# Design review of an antibody Fv against a bacterial nucleotidyltransferase domain

The starting design is an antibody Fv modelled against a bacterial polymerase beta nucleotidyltransferase domain-containing protein.

Starting design: VH: QVQLVQSGAEVKKPGSSVKVSCKASGGSFNYLGNHWVRQAPGQGLEYLGYILFNRDFINYNEKFKGRVTITADKSTSTAYMELSSLRSEDTAVYYCARVDISYLGPLTQYWGQGTMVTVSS VL: DVVMTQSPLSLPVTLGQPASISCRSSQSVLSDYGKNFLYWFQQRPGQSPRRLIYKASKRDSGVPDRFSGSGSGTDFTLKISRVEAEDVGVYYCMQELHKPHTFGQGTKLEIK

Target: MIKATPEQLKIISAILAVHVPGVEARVFGSRITGTPKDYSDLDLALVGAAKLDTAVIGNLREAFEESDIPFRVDIIDWHSISKEFQKIILKKYEVLTP

Here is the predicted structure of the unmutated complex.
């Protein structure tokens, strides 16, 4: 269960749909772990067919910064991280659905 | 470019209701929501409420408790604000603002031209 | 409600000179994660409001670089480095962290 309000999740999904249409977004880290106390950063792994353009990632980060989401949305490109880190994320993640 | 056109000026009696429309020209696939504010003659701006995603998330300024209703119609690209039980203090220009998600970073905001609502007996 | 207090309320300025408008909130508008939910709007005579600055310091699209915002928490400033005739109007700060969203009283900028 992703620890964010339904309104927050819908805003995040709408921004992702505009900037990276058809790209799967995997939520991992503290918002998935079941640790109840902390509204820290929301960590997203974006899983495209290949590495995403750095300009696309930059524009996406700017959209989240301007939005009404009160926490930082940390974005990583699935194809830019180590296979070891990929395995860690695969142990516990949830797909963000529109 | 998206343009917002609001419905025309209205003169209303105390105790009645008014419904102001705010229509966006063209279809936008990046629609996020609408905000409503008002401005009494010679006064500053006052926030009424917002609606996101046509009806999924609605918030009202509690000052207007139960008198304000904000809706949106996706098929006509039109947002509405209805204010009931009108009083003379509700005489104001009512503005809608639309927020869209930009392809190039920050959100985009558009404003309607305003609708004068006069409440007098 | 969070009270937004602007100073001055009336600001006569000579063309080409700088202008500065203060906005103070009764509660912090800085989120726990470091975002300032503070916005500046311009309303020219007879026109609808227009957003100038979002998140305290970022200029909206098409806003000239002579406009700048600064501040954090409870104290914010809008500056115009060189006032032009088209800058005449009323300027409002607004906060969006606390419900209801609230505006300052407005600052009327005039050319003297």
């Amino acid at each position: 269960m992703i620890k964010a309000t339904p309104e927050q999740l819908k805003i995040i999904s709408a921004i992702l749909a505009v900037h990276v249409p058809g790209v799967e977004a995997r939520v991992f880290g503290s918002r998935i772990t079941g640790t109840p106390k902390d509204y820290s950063d929301l960590d997203l792994a974006l899983v495209g067919a290949a590495k995403l353009d750095t300009a696309v990632i930059g524009n996406l980060r700017e959209a989240f910064e301007e939005s009404d989401i009160p926490f930082r949305v940390d974005i990583i490109d699935w194809h830019s991280i180590s296979k070891e880190f990929q395995k860690i994320i695969l142990k516990k993640y949830e797909v963000l659905t529109p | 470019q998206v343009q917002l056109v609001q419905s025309g000026a209205e003169v209303k009696k105390p105790g009645s209701s008014v419904k102001v429309s705010c229509k966006a020209s063209g279809g936008s696939f990046n629609y996020l929501g609408n905000h409503w504010v008002r401005q009494a003659p010679g006064q500053g701006l006052e926030y009424l409420g917002y609606i996101l995603f046509n009806r999924d998330f609605i918030n009202y300024n509690e000052k207007f408790k139960g008198r304000v209703t904000i809706t949106a119609d996706k098929s006509t690209s039109t947002a509405y604000m209805e204010l009931s039980s009108l009083r003379s203090e509700d005489t104001a220009v009512y503005y809608c603002a639309r927020v869209d998600i930009s392809y190039l970073g920050p959100l985009t905001q558009y404003w309607g031209q305003g609708t004068m609502v006069t409440v007098s007996s | 409600d969070v009270v937004m207090t602007q100073s001055p309320l009336s600001l006569p300025v000579t063309l080409g000179q700088p202008a500065s408008i203060s906005c103070r909130s009764s509660q912090s508008v800085l989120s726990d994660y470091g975002k300032n939910f503070l916005y500046w709007f311009q309303q020219r005579p007879g026109q609808s409001p227009r957003r100038l600055i979002y998140k305290a310091s970022k200029r909206d699209s098409g806003v000239p670089d002579r406009f700048s915002g600064s501040g954090s928490g409870t104290d914010f400033t809008l500056k115009i480095s060189r006032v032009e005739a088209e800058d005449v109007g009323v300027y409002y700060c607004m906060q969006e962290l606390h419900k209801p969203h609230t505006f300052g009283q407005g600052t009327k900028l005039e050319i003297k």

Numbering is sequential along each chain. Binder residues carry VH or VL; all others belong to the target. VH Leu52, Phe53, Phe57 and Ile101 cover the helical stretch from Pro6 to Val18. VL faces the acidic segment around Glu65, Glu66 and Asp68 and the loop through Pro70. All structures and outcomes here are computed predictions, not measurements. The best design so far serves as the reference.

Step 1. VL serine 31 goes to tyrosine and VL lysine 55 to serine. Both originals hydrogen-bond to target backbone, the serine at Pro70 and the lysine at Glu66 and Ser67. Once these changes are made, binding is expected to fall sharply. The variant cannot be placed reliably, perhaps because it gives up those backbone bonds.

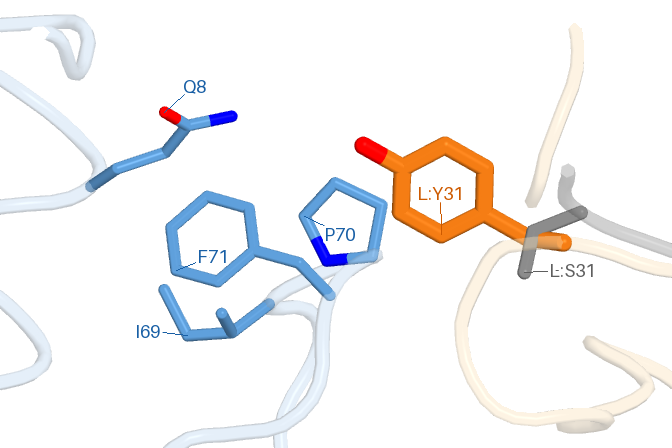
VL serine 31 (gray) to tyrosine (orange), overlaid on the earlier pose, with target Ile69, Pro70 and Phe71 in blue. Here and below, any dashes link polar atoms that lie close in one sampled model; the text follows the consensus of the predictions, so the two can differ.

Step 2. VH phenylalanine 57, lying against Pro6, Glu7 and Lys10, goes to tyrosine. VL lysine 35, bonded to the backbone of Phe64, Glu65 and Ile69, goes to asparagine. Set against the reference, this is a much weaker predicted binder. No dependable pose emerges to show which change is responsible.

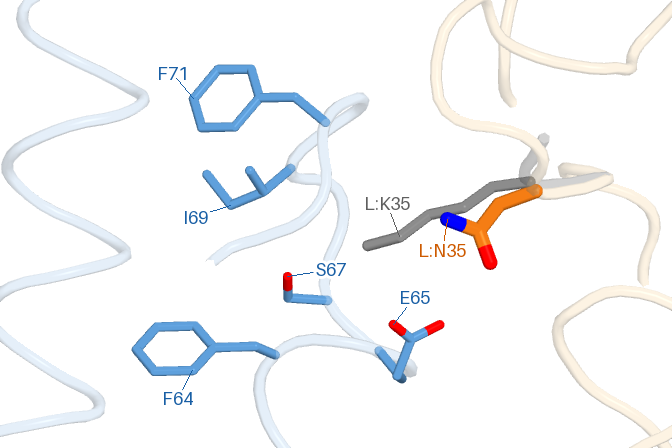
VL lysine 35 to asparagine, overlaid on the earlier pose near Phe64, Glu65 and Ile69.

Step 3. VH tyrosine 103, resting on Val18, goes to proline. VL lysine 35 goes to isoleucine, VL phenylalanine 37 to methionine and VL glutamate 96 to lysine. The old lysine bonds to backbone around Glu65, the phenylalanine touches Asp68 and Pro70, and the glutamate sits near Asp68. If we introduce these changes, we see much tighter predicted binding, and the variant becomes the reference. VL Lys96 forms a salt bridge with Asp68, and VL Ile35 lies against Pro70, Phe71 and Arg72. VL Met37 keeps its predecessor's partners, while VH Pro103 touches Val18 and His19. Turning repulsion into attraction and adding nonpolar contact probably both help, though no change is isolated.

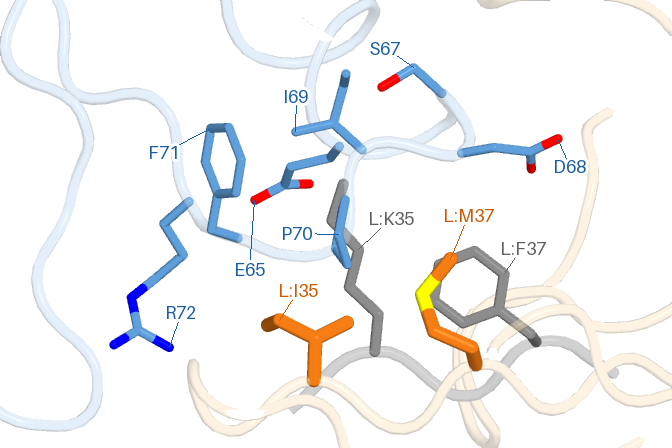
VL lysine 35 to isoleucine and VL phenylalanine 37 to methionine, beside Asp68, Pro70, Phe71 and Arg72.

Step 4. VH phenylalanine 53, which covers Lys10, Ile11 and Ala14, goes to leucine. Among the contacts just described, VH proline 103 returns to tyrosine, VL methionine 37 returns to phenylalanine and VL isoleucine 35 goes to glutamine. With these in place, binding is expected to drop far below the reference. The pose is uncertain; poorer nonpolar packing on both chains is a possible cause.

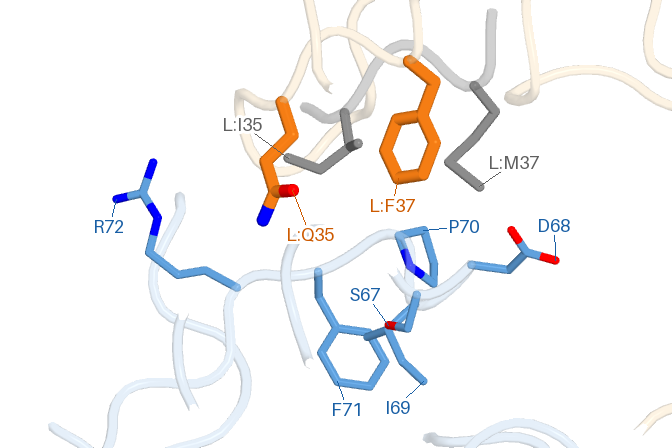
VL methionine 37 to phenylalanine and VL isoleucine 35 to glutamine, near Asp68, Pro70 and Phe71.

Step 5. VH arginine 55, without a stable contact, goes to tyrosine, and VL lysine 96, paired with Asp68, to arginine. Against the reference, the variant is modelled as a far weaker binder. The salt bridge survives. VH Tyr55 reaches Lys10 and Ala14 while VH Phe53 loses Lys10 and Ile11, suggesting that the new ring displaces a useful neighbour.

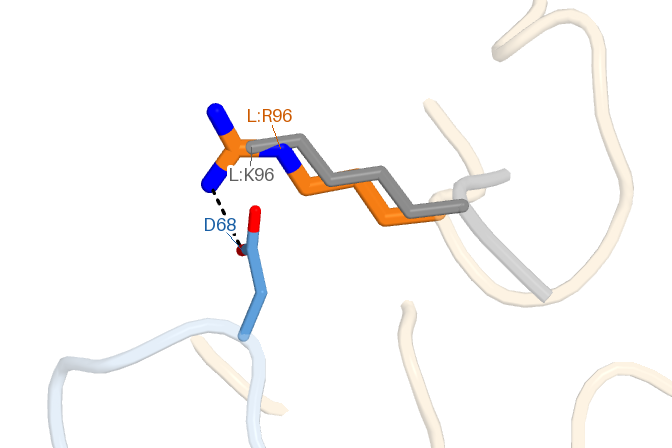
VL lysine 96 to arginine, beside Asp68.

Step 6. VL serine 31, bonded to the Pro70 backbone, goes to threonine, and VL tyrosine 39, grazing Asp68, to glutamine. If we make both changes, predicted binding is much looser. VL Gln39 remains marginal, and VL Thr31 touches Pro70 without the hydrogen bond. Its extra methyl group may turn the hydroxyl away.

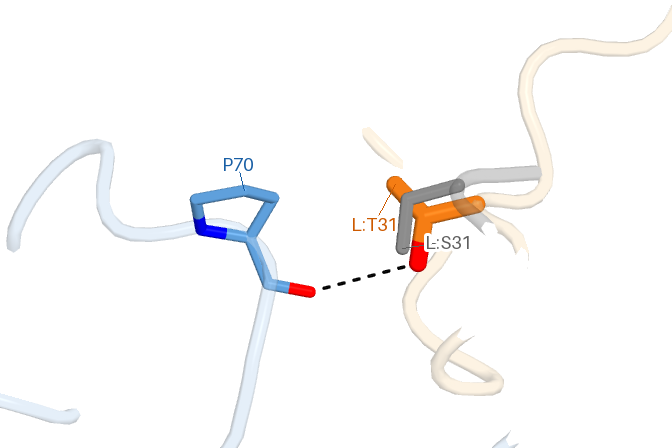
VL serine 31 to threonine, beside Pro70.

Step 7. VH leucine 52, against Glu7, goes to lysine. VH leucine 107, which touches Ala63, Glu66 and Ser67 and bonds to Glu66 through its backbone, goes to isoleucine. Once both are changed, binding is expected to decrease greatly. No trustworthy pose results. Charge among the nonpolar VH residues, or branching next to the loop backbone, could be the cost.

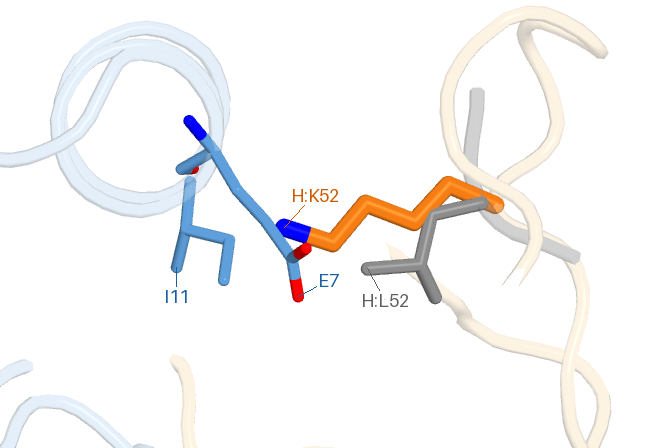
VH leucine 52 to lysine, overlaid on the earlier pose near Glu7 and Ile11.

Step 8. VH aspartate 56 goes to proline, VL serine 31 to arginine, VL tyrosine 54 to valine and VL lysine 58 to threonine. In order, the originals pair with Lys10, bond to Pro70, lie over Glu65 and Glu66, and brush Glu65. Beside the reference, this is a much weaker predicted binder. Its placement is unresolved, though removing the charge partner of Lys10 plausibly contributes.

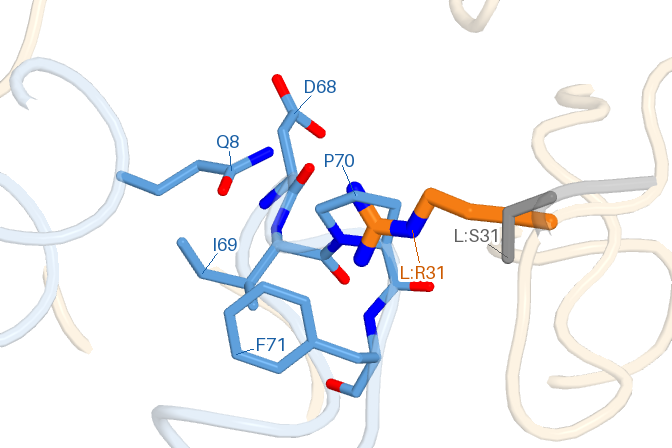
VL serine 31 to arginine, overlaid on the earlier pose near Asp68, Pro70 and Phe71.

Step 9. VH leucine 104, with no lasting contact, goes to glutamate, and VL aspartate 60, close to the like-charged Glu66, to alanine. If we introduce this pair, we see tighter predicted binding, and both changes join the reference. VH Glu104 only skims Asn59, and VL Ala60 only skims Glu66. Backbone bonding to His19 moves from VH Ile101 to VH Ser102 and VH Pro103, and VH Leu52 regains Ile11. Relief of repulsion is a likely reason, although the adjusted VH loop may also matter.

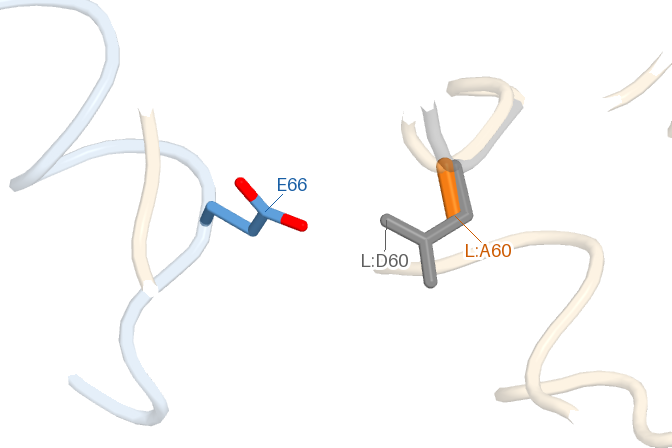
VL aspartate 60 to alanine, beside Glu66.

Step 10. VH phenylalanine 53 goes to leucine and VH phenylalanine 57 to arginine. Together the rings cover Pro6, Glu7, Lys10, Ile11 and Ala14. Once they are replaced, binding is expected to fall steeply. The model finds no convincing pose, possibly because this helix needs broad aromatic surfaces against it.

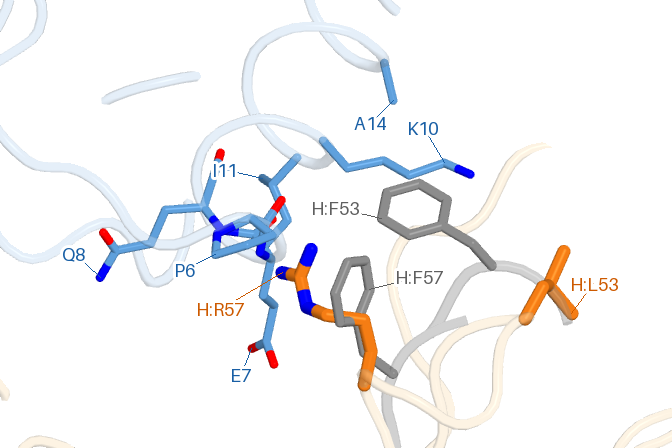
VH phenylalanine 53 to leucine and VH phenylalanine 57 to arginine, overlaid on the earlier pose near Glu7, Lys10 and Ile11.

Step 11. VH proline 106, against Glu62 and Glu66, goes to aspartate. VL lysine 55, now bonded to the backbone of Glu65, Ser67 and Ile69, goes to arginine. Set against the reference, the variant is computed to bind far more weakly. VH Asp106 puts negative charge beside Glu66, probably repelling it, and VL Arg55 lacks the Ser67 bond.

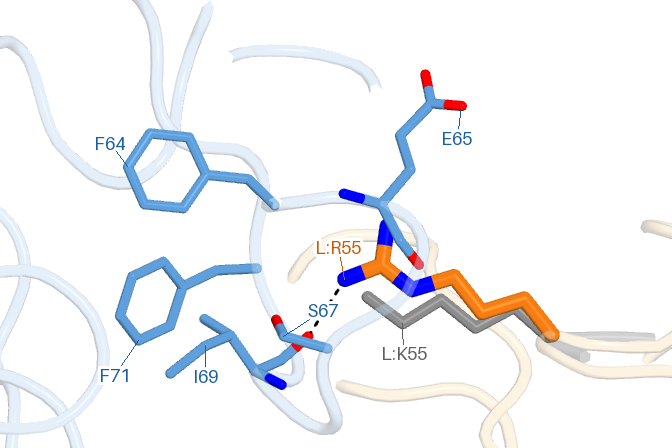
VL lysine 55 to arginine, near Glu65, Ser67 and Ile69.

Step 12. VH asparagine 30, touching Val18, goes to valine, and VL tyrosine 54, over Glu65 and Glu66, to arginine. If we make these changes, modelled binding loosens greatly. VH Val30 keeps Val18, and VL Arg54 forms salt bridges with both glutamates. However, VH Leu52 loses Glu7 and VH Phe53 loses Lys10 and Ile11, which may outweigh the new charge pairs.

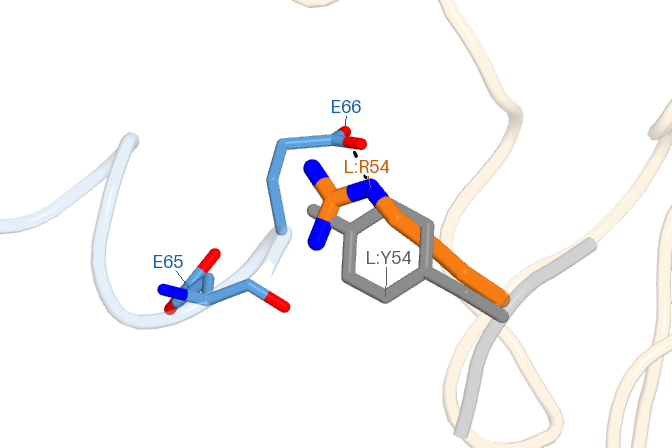
VL tyrosine 54 to arginine, beside Glu65 and Glu66.

Step 13. VH tyrosine 50, hydrogen-bonded to Glu7, goes to histidine, and VH leucine 107, now against Ile15 and Ser67, to asparagine. VL methionine 37, on Asp68 and Pro70, goes to serine, and VL alanine 60, near Glu66, to tyrosine. With all these made, binding is expected to decrease sharply. Every new side chain makes only glancing contact, so the smaller ones probably leave gaps.

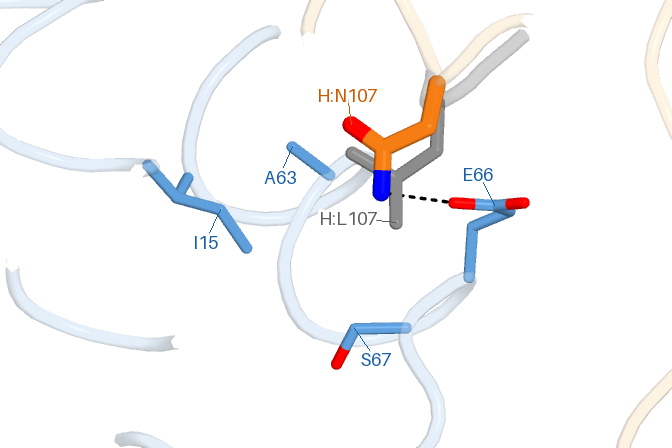
VH leucine 107 to asparagine, among Ile15, Ala63, Glu66 and Ser67.

Step 14. In VL, serine 31 goes to isoleucine, glycine 34 to glutamine, methionine 37 to histidine and lysine 99 to tryptophan. The serine and methionine contact Pro70, while the glycine brushes Arg72 and the lysine Glu7. Compared with the reference, this is a far weaker predicted binder. Without a reliable pose, the cause stays open.

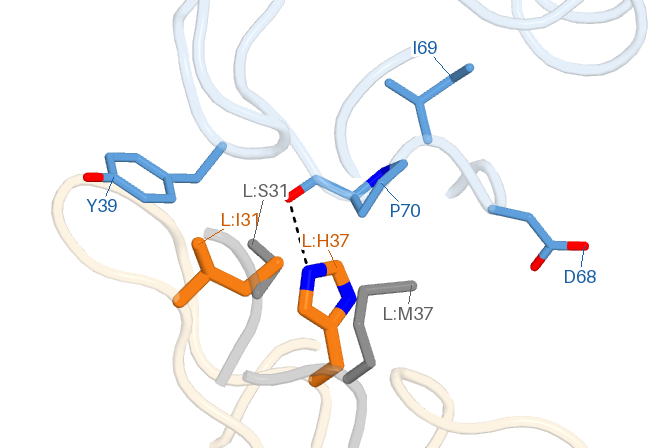
VL methionine 37 to histidine and VL serine 31 to isoleucine, near target Tyr39, Asp68 and Pro70.

Step 15. VH phenylalanine 57, on Pro6, Glu7 and Lys10, goes to glycine, and VL lysine 55, bonded to backbone around Ser67, to histidine. If we introduce both, we see much looser predicted binding. The Fv shifts, VH Gly57 holds no contact, and VL His55 bonds to Glu62 instead. Each chain seems to lose an anchor.

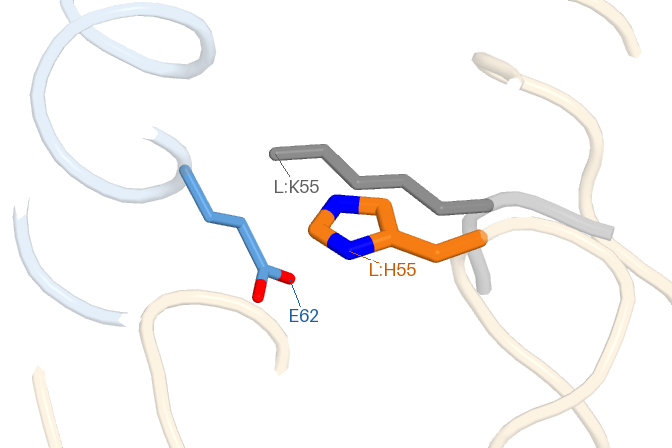
VL lysine 55 to histidine beside Glu62, with the old binder overlaid on the new pose.

Step 16. VL tyrosine 54, over Glu65 and Glu66, goes to phenylalanine, and VL lysine 55, bonded to Glu65, Ser67 and Ile69, to arginine. Once these are made, binding is expected to decrease. The ring keeps its partners, while VL Arg55 trades the Ser67 backbone for that of Phe71. VH Pro106 loses packing against Glu62 and VL Arg51 against Glu66, hinting at a less snug fit.

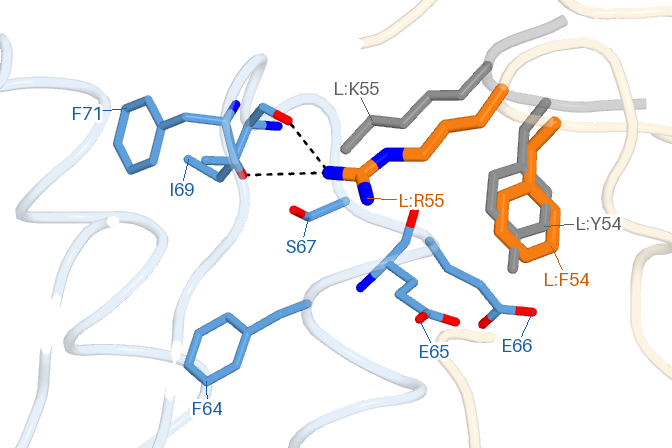
VL tyrosine 54 to phenylalanine and VL lysine 55 to arginine, near Glu65, Glu66, Ser67 and Phe71.

Step 17. VH proline 106, on Glu62 and Glu66, goes to leucine. VL tyrosine 33, contacting Ile2, Phe71 and Arg72, goes to phenylalanine; VL tyrosine 39, grazing Ser67 and Asp68, to asparagine; and VL tyrosine 54, over Glu65 and Glu66, to tryptophan. Against the reference, this is a much weaker modelled binder. VH Leu106 keeps only Glu62, VL Trp54 keeps only Glu66, and VL Asn39 loses touch. VL Phe33 meets Arg31, Asp38 and Phe71. Thinner coverage of the acidic segment may explain the result.

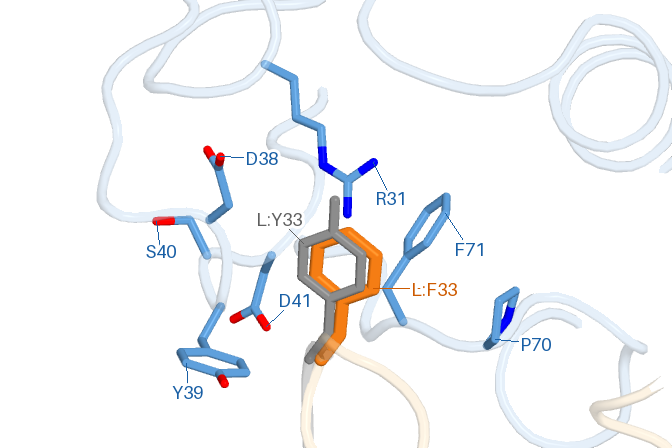
VL tyrosine 33 to phenylalanine, near target Arg31, Asp38 and Phe71.

Step 18. VL serine 31, bonded to Pro70, goes to isoleucine, and VL tyrosine 33, against Ile2 and Phe71, to glycine. If we introduce these, predicted binding is looser. VL Ile31 rests on target Tyr39, which VL Gly33 scarcely reaches. That new packing may partly offset the lost hold on the Pro70 loop.

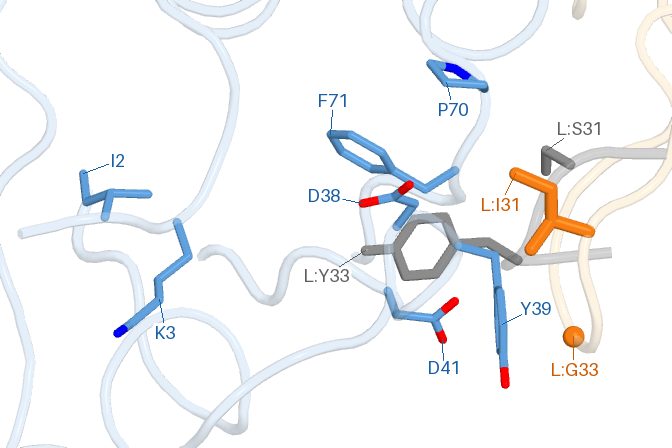
VL serine 31 to isoleucine and VL tyrosine 33 to glycine, near target Ile2, Tyr39, Pro70 and Phe71.

The best design overall comes from step 9 and includes the changes of step 3. It carries VH Pro103 and Glu104 with VL Ile35, Met37, Ala60 and Lys96. Its interface is confidently modelled, and it is predicted to bind far better than the start.

Final design: VH: QVQLVQSGAEVKKPGSSVKVSCKASGGSFNYLGNHWVRQAPGQGLEYLGYILFNRDFINYNEKFKGRVTITADKSTSTAYMELSSLRSEDTAVYYCARVDISPEGPLTQYWGQGTMVTVSS VL: DVVMTQSPLSLPVTLGQPASISCRSSQSVLSDYGINMLYWFQQRPGQSPRRLIYKASKRASGVPDRFSGSGSGTDFTLKISRVEAEDVGVYYCMQKLHKPHTFGQGTKLEIK

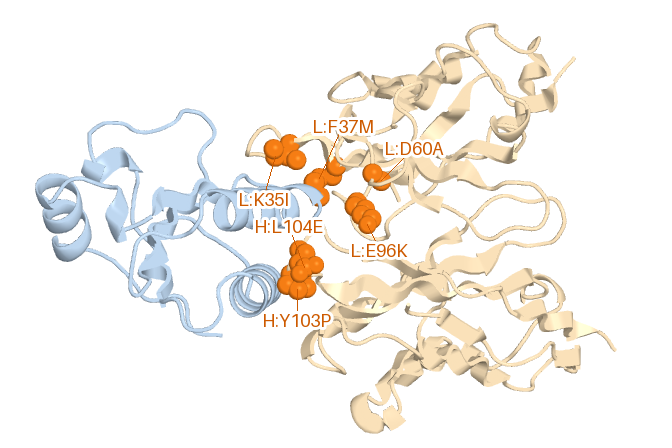
The final complex, with the target pale blue, the binder pale orange and side chains that differ from the start as orange spheres.

Because the changes come in groups, preferences at single positions are inferences. Along the Pro6 to His19 stretch, the predictions favor aromatic rings at VH 53 and 57 and aliphatic side chains at VH 52, 101 and 107. VH Tyr50 and VH Asp56 supply polar partners for Glu7 and Lys10, and the backbone around VH Pro103 meets His19.

Along the acidic segment, they favor lysine at VL 96 for Asp68 and small neutral residues at VL 60 and VH 106. VL Arg51 and VL Lys58 pair with Glu66 and Glu65, VL Tyr54 covers both, and VL Lys55 bonds to nearby backbone. The Pro70 loop suits serine at VL 31, tyrosine at VL 33 and nonpolar side chains at VL 35 and 37.

The predictions argue against acidic residues beside Glu66 or Asp68, against shrinking the packing residues, and against salt bridges gained at the expense of VH packing. Even lysine to arginine and serine to threonine deserve caution where a side chain bonds to the target's backbone.